The binding site on this target, a WGR domain-containing protein from Chromatiaceae, posed a problem of mixed chemistry. Its strands offered hydrophobic side chains interspersed with polar ones, while a nearby loop placed an isoleucine, an aspartate and two arginines close together. A binder had to cover the greasy parts without leaving polar groups or charges short of partners.

The target sequence: MYSWIQTEKSLYYQAHLIKDLFGDWTLVSSWGSIDARRGRVRTTGVSSYEAGLERIKAIDRRRRQHGYQCVQGLSTSPTGEKRR

The starting binder, a nanobody of 126 residues: QVQLQESGGGLVMTGGSLRLSCAVSGRSLDEYAMAWFRQAPGKEREFVSGMLPGSDFTYSADSVKDRFTISRDKTKNTVYLQMNSLKPEDTAVYYCAASRSQFIFVLRRPESYDYWGQGTQVTVSS

This is the structural model for those sequences.
């Protein structure tokens, strides 16, 4: 699961790369206002897990250009310290 | 199978502070979307504050966002709710909940949560 937040406008964008019941890779995208009980959802087929990851990288570039920050999924690991 | 156990409820005066704890056992709390809900007598269970799995991002209901803070301690596998500037209208049973869903648009709904604690009573007196 990958999540981007636009804090100033209280907006979110989320993407989840899943394998459906038929074994096909799909990208589930969702967006809206953090404060709303409803949002939008779109499902898109992708040819492979790796193609799905390339789509997610493109989403990340686009969301960052629109003032979003990634808060889940694409974070860099903390330096050197154990987290157990 | 994950189990949730709340603690830290009690009686507190208006303007006071209280910290609730939710001990998570069976699995890492980072596998779930964690949230606090509350239910006053005769009312529906309402969303208070939540956090995404494995993330520092948190979000809260407008009525509490300046006063309540959800947090976690990964070492203790425990979720907290710090409640400040308490008001009589905060009187309720507070529930910890965990969901396998990670989509924000459903995580404000109690129906989207698979696991629930027993609840802890918070009473705010005048």

All structures and outcomes described here were predicted by a structural model, and none was verified by experiment. Residues are numbered sequentially along each chain, without an antibody numbering scheme.

The starting nanobody used two loops. In CDR2, Pro53 and Ser55 hydrogen-bonded to the target's Gln72 and Val71 respectively, while Phe57 and Tyr59 leaned on its Ile34. In CDR3, residues 102 to 105 lay across the target's strands, and Arg108 and Arg109 bonded to the backbone of the charged loop. This design was the first lead, and each mutant was built from, and compared with, the current lead.

The first mutant changed Tyr59 to Asp in CDR2. Under this substitution, interaction with the target was predicted to be disfavoured. Aspartate still reached the target's Ile34, as tyrosine had, but the binder's Arg108 lost its hydrogen bond to the Ile34 backbone. A short carboxylate is a poor cover for a hydrocarbon side chain, and the target's neighbouring Asp35 may have repelled it. The lead was unchanged.

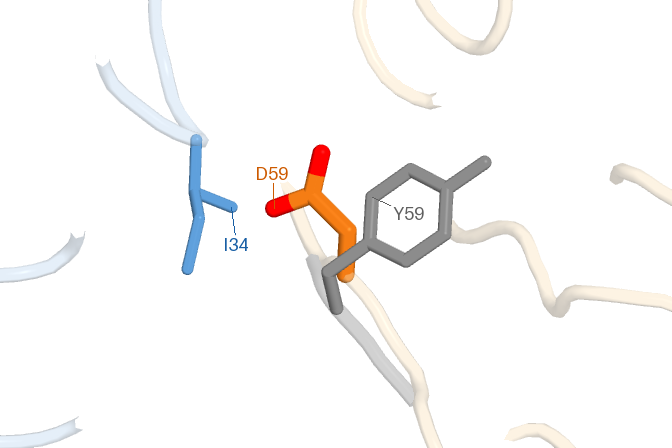
Tyr59 to Asp beside the target's Ile34, with the old side chain in gray, the new one in orange and the target in blue. The close-ups each come from a single predicted structure, whose polar contacts are dashed; some don't hold up in repeat predictions, and the text doesn't count them.

The next mutant combined Ile104 to Val, Phe105 to Trp and Arg108 to Gln, all in CDR3. Against the target, these made for a worse predicted binder. Valine kept the backbone hydrogen bond to the target's Gln14 and the contact with Tyr12, but traded packing against Gln14 for Ile34. Tryptophan left the target's Ser30 and Val41 for Tyr12 and Arg38, and glutamine gave up arginine's contact with Asp35. The binder's Phe57 and Phe103 also lost some packing. No single substitution could be blamed, and none was kept.

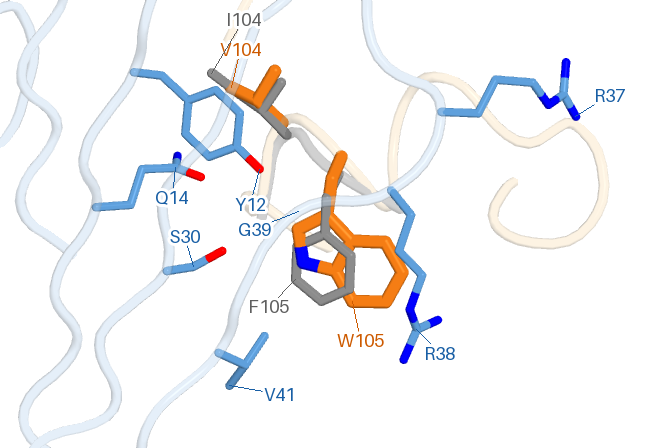
Phe105 to Trp and Ile104 to Val, with target residues including Tyr12, Gln14, Ser30, Arg38 and Val41.

With Phe103 to Tyr in CDR3, predicted affinity stayed about level. Phenylalanine had rested against the target's Met1, Gln14, Val28 and Ser30. Tyrosine kept only Met1 among these, but formed a hydrogen bond to His16. The new polar contact may have offset the lost packing, or the position may have mattered little. The starting design remained the lead.

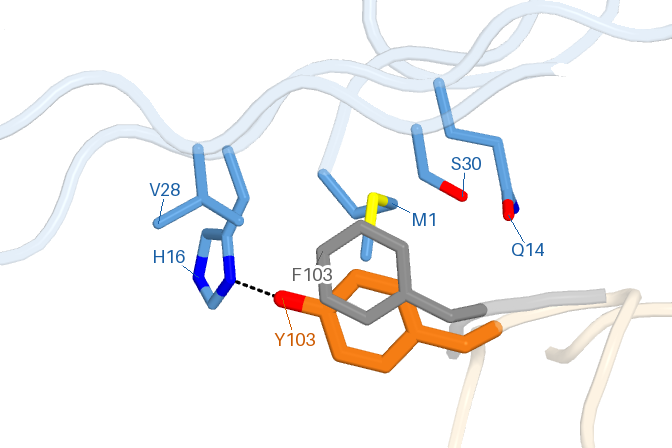
Phe103 to Tyr among the target's Met1, Gln14, His16, Val28 and Ser30.

Phe57 to Trp in CDR2 was then combined with Arg100 to Pro and Phe103 to Leu in CDR3. Under this mutant, the modelled interaction was favoured. Tryptophan covered the same target residues as phenylalanine, Ile5, Ile34 and Val71, with a larger ring. Position 100 had no steady contact before or after, and Leu103 only grazed Met1 and Gln14.

The pose also shifted. The binder's Tyr59 gained a hydrogen bond to the target's Asp35, Ile104 reached Ile34, and Phe105 moved from Ser30 and Gly39 toward Tyr12. The binder's framework Asp62 was no longer close to the like charge of Asp35. This mutant alone could not apportion the credit, and all three substitutions passed into the new lead.

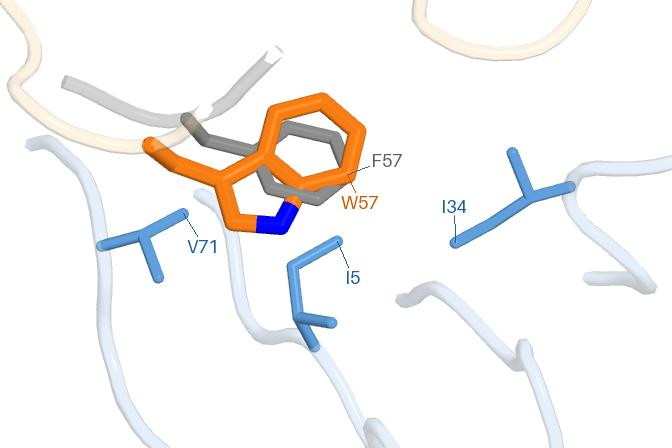
Phe57 to Trp against the target's Ile5, Ile34 and Val71.

Ile104 to Asp in CDR3 made for a far worse predicted binder. Isoleucine had nestled among the target's Tyr12, Gln14 and Ile34, with its backbone hydrogen-bonded to Gln14. The mutant could not be placed reliably on the target, so its contacts were unknown. The likely cause was the cost of stripping water from a carboxylate in a site suited to hydrocarbon. The current lead kept Ile104.

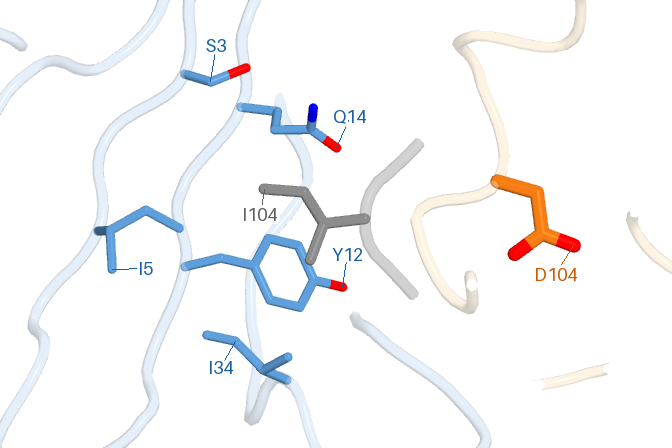
Ile104 to Asp, laid onto the lead's pose, with the target's Ser3, Ile5, Tyr12, Gln14 and Ile34.

For Leu52 to Val and Ser55 to Asp in CDR2, together with Arg109 to Lys in CDR3, predicted affinity fell steeply. In the lead, Leu52 had brushed the target's Ser3, Val71 and Gln72, Ser55 had bonded to the Val71 backbone, and Arg109 had both bonded to and lain against Arg37. The model found no dependable arrangement for the mutant. Aspartate cannot donate a hydrogen bond as serine can, which offered one possible explanation, but the substitutions were not separated. All were discarded.

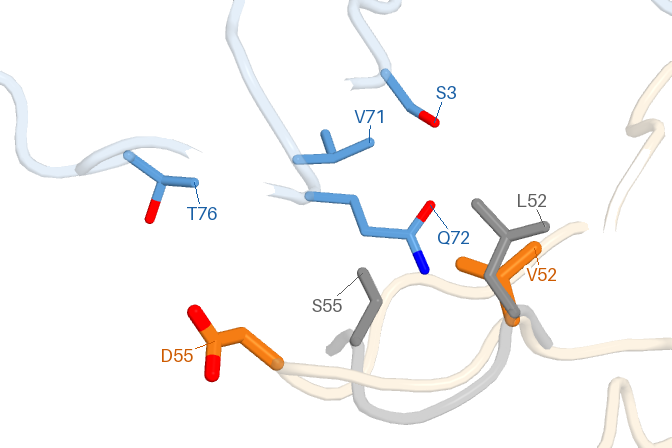
Ser55 to Asp and Leu52 to Val, laid onto the lead's pose, near the target's Ser3, Val71, Gln72 and Thr76.

Another mutant carried Pro53 to Leu, Ser55 to Gln and Tyr59 to Lys, all in CDR2. Under these substitutions, interaction was predicted to be strongly disfavoured. The original residues had supplied hydrogen bonds to the target's Gln72, Val71 and Asp35 respectively, and the mutant's position on the target was uncertain. Removing a proline can loosen a loop, and glutamine and lysine are long and flexible, so CDR2 may have lost its fit. The current lead stood.

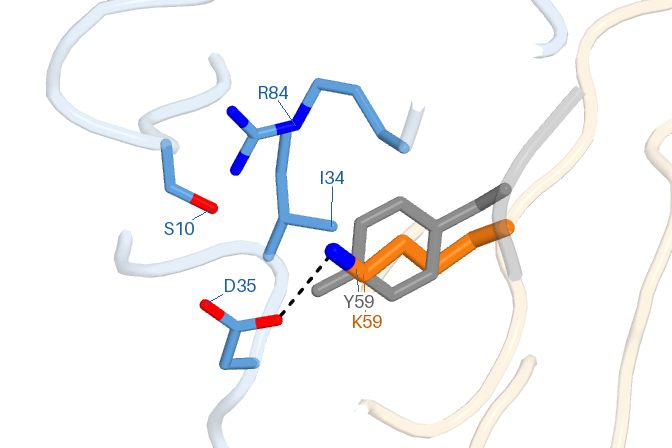
Tyr59 to Lys with the target's Ser10, Ile34, Asp35 and Arg84.

Trp57 to Phe, a reversion in CDR2, made for a worse binder in the model. The smaller ring held the target's Ile5 and Val71 but no longer reached Ile34. The binder's Ser55 gained contact with the target's Gln72, while Gln102 lost its hydrogen bond to that residue. This single substitution supported a real contribution from tryptophan, probably through fuller coverage of the hydrophobic patch. Trp57 was retained.

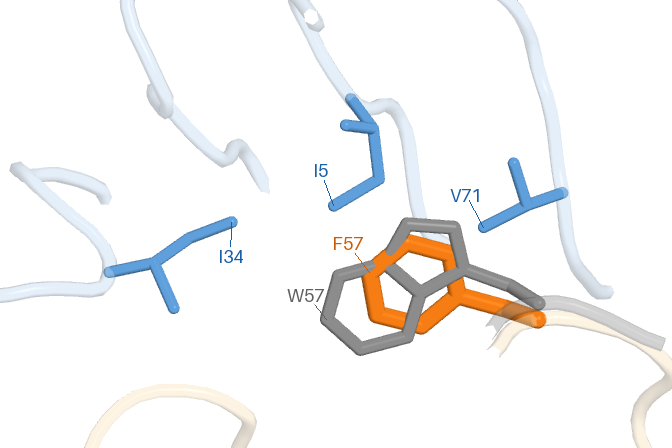
Trp57 to Phe beside the target's Ile5, Ile34 and Val71.

With the CDR3 reversion Leu103 to Phe, computed affinity was essentially flat. Phenylalanine settled against the target's Met1, Val28 and Ser30, where leucine had made only glancing contact with Met1 and Gln14, and the binder's Phe105 lost its packing against Tyr12. Leucine was therefore unlikely to have driven the earlier gain, although it stayed in the lead.

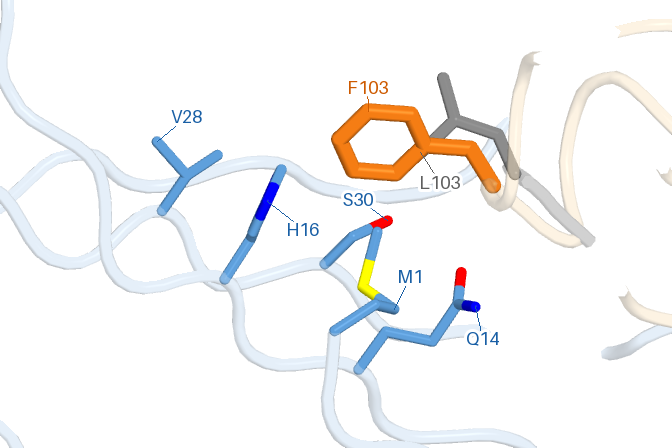
Leu103 to Phe with the target's Met1, Gln14, His16, Val28 and Ser30.

Under Leu103 to Arg, the predicted interaction was about unaffected. Arginine lost leucine's light touch on the target's Met1 and only skimmed Gln14. Since aromatic, aliphatic and charged residues had all fared similarly, position 103 appeared to contribute little, perhaps because its side chain could turn toward solvent. The lead did not change.

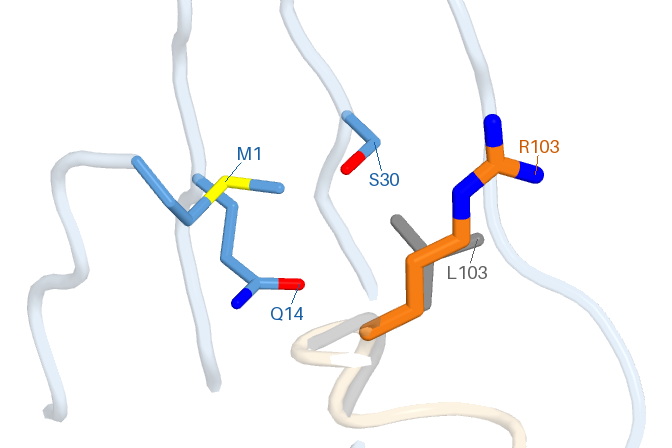
Leu103 to Arg near the target's Met1, Gln14 and Ser30.

Trp57 to Tyr in CDR2, with Leu103 to Tyr and Arg109 to Gln in CDR3, made for a much worse predicted binder. Tyr57 missed the target's Ile34, while Tyr103 met Met1 and hydrogen-bonded to His16. Gln109 kept the bond to the Arg37 backbone but lost the packing against that residue. The binder's Phe105 gained contact with the target's Val41, but Asp62 again approached Asp35, and Arg108 lost a bond to the Asp35 backbone. Given the tolerance of position 103, the other two substitutions were the likelier causes. None was carried forward.

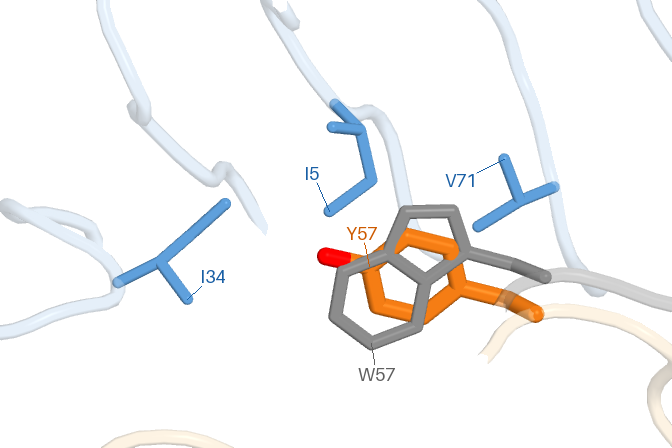
Trp57 to Tyr with the target's Ile5, Ile34 and Val71.

With Gln102 to Tyr in CDR3, predicted affinity went down. Tyrosine preserved the contact with the target's Met1 and the backbone hydrogen bond to Gln14, but lost the hydrogen bond to Gln72. Backbone bonds can survive a substitution, whereas this one probably depended on the reach and geometry of the glutamine amide. Gln102 was kept.

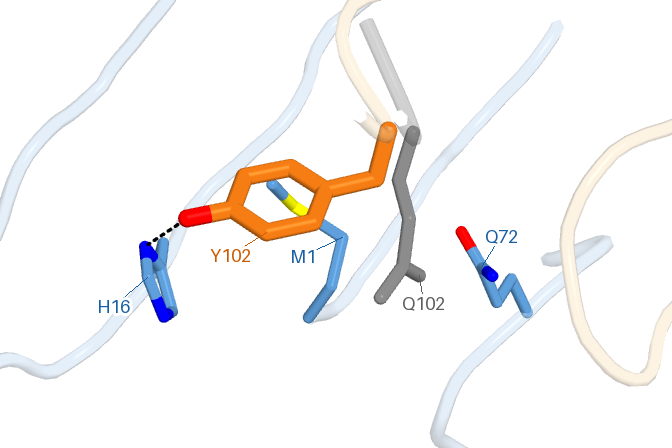
Gln102 to Tyr among the target's Met1, His16 and Gln72.

Under Ala33 to Met in CDR1, interaction with the target was computed to be favoured. Neither residue made steady contact with the target, so the contacts did not explain the result. Methionine might have supported the binding loops from within the nanobody, but that was conjecture. This mutant became the current lead.

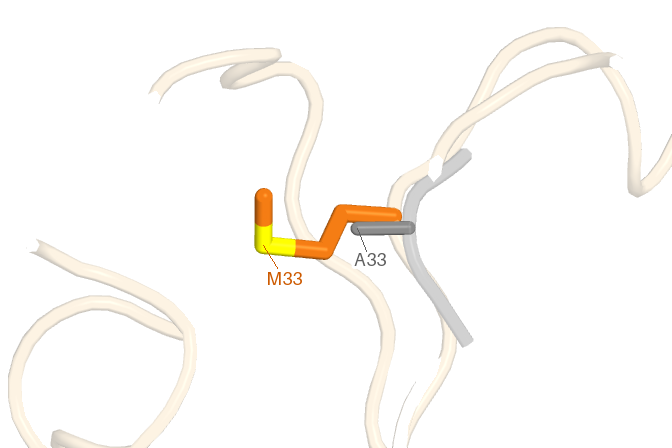
Ala33 to Met, with no target residue close enough to be drawn.

Phe105 to Ala in CDR3 made for a better predicted binder. By this stage phenylalanine only brushed the target's Tyr12, and alanine lightly touched both Tyr12 and Gln14. The ring had apparently been contributing little, and removing its bulk may have let the loop settle more comfortably. Ala105 entered the lead.

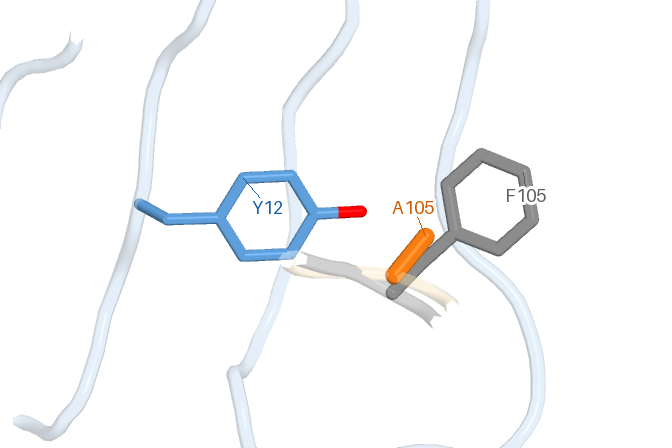
Phe105 to Ala beside the target's Tyr12.

With Tyr59 to Arg in CDR2, modelled affinity declined. Arginine kept contact with the target's Ile34 and replaced the hydrogen bond to Asp35 with a salt bridge. Exposed salt bridges often yield little, because both charges are already well hydrated. Since aspartate had also done worse here, the position seemed to prefer tyrosine's neutral, rigid ring to a charge of either sign. Tyr59 remained.

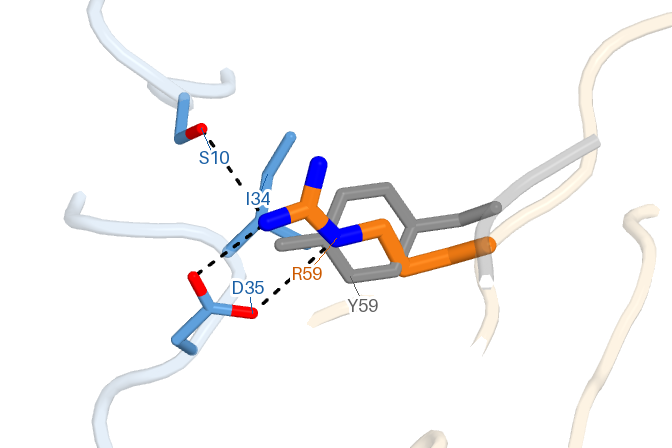
Tyr59 to Arg with the target's Ser10, Ile34 and Asp35.

Under Leu52 to Ile in CDR2, the predicted interaction was largely unaffected. Isoleucine exchanged faint contacts with the target's Ser3, Val71 and Gln72 for firmer packing against Gln72 alone. The two isomers seemed to fill this space about equally well, and the current lead kept leucine.

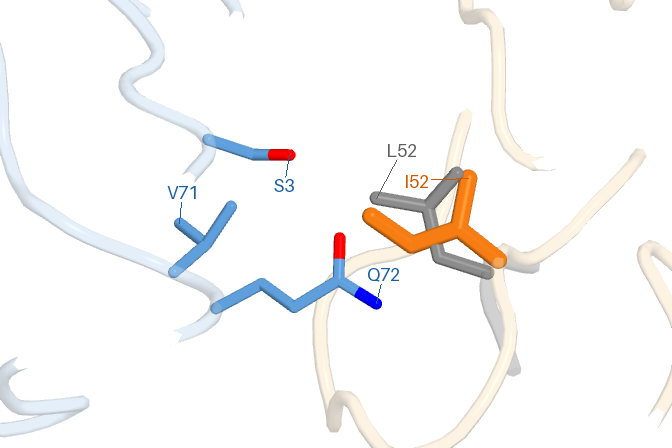
Leu52 to Ile near the target's Ser3, Val71 and Gln72.

The best design overall carried Ala33 to Met, Phe57 to Trp, Arg100 to Pro, Phe103 to Leu and Phe105 to Ala. It was predicted to be a far better binder than the starting nanobody, and its interface was modelled with confidence.

Its sequence: QVQLQESGGGLVMTGGSLRLSCAVSGRSLDEYMMAWFRQAPGKEREFVSGMLPGSDWTYSADSVKDRFTISRDKTKNTVYLQMNSLKPEDTAVYYCAASPSQLIAVLRRPESYDYWGQGTQVTVSS

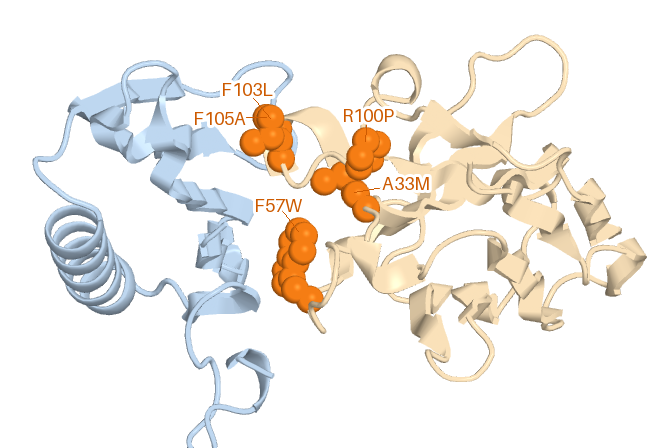
The final complex, with the target in pale blue, the binder in pale orange and the side chains that differ from the start as orange spheres.

The predictions favoured a binder that surrounded the target's Ile34 with hydrophobic surface. That meant a large ring, tryptophan, at position 57 to span Ile5, Ile34 and Val71; an aliphatic residue, isoleucine, at 104 against Tyr12 and Gln14; and tyrosine at 59 to cover Ile34 while bonding to Asp35. They also favoured the amide of Gln102 as a partner for the target's Gln72. The binder's Pro53 and Ser55 held Gln72 and Val71, Arg108 formed a salt bridge with Asp35, and Arg109 bonded to the Arg37 backbone, although these four were only ever changed in combinations, which all fared worse.

Elsewhere on the binder, the predictions favoured a small side chain at 105 and methionine at 33, allowed variety at 103, accepted leucine or isoleucine at 52, and left the role of Pro100 unresolved. They argued against a carboxylate at 104, either charge at 59, a smaller ring at 57 and a bulky aromatic in place of Gln102.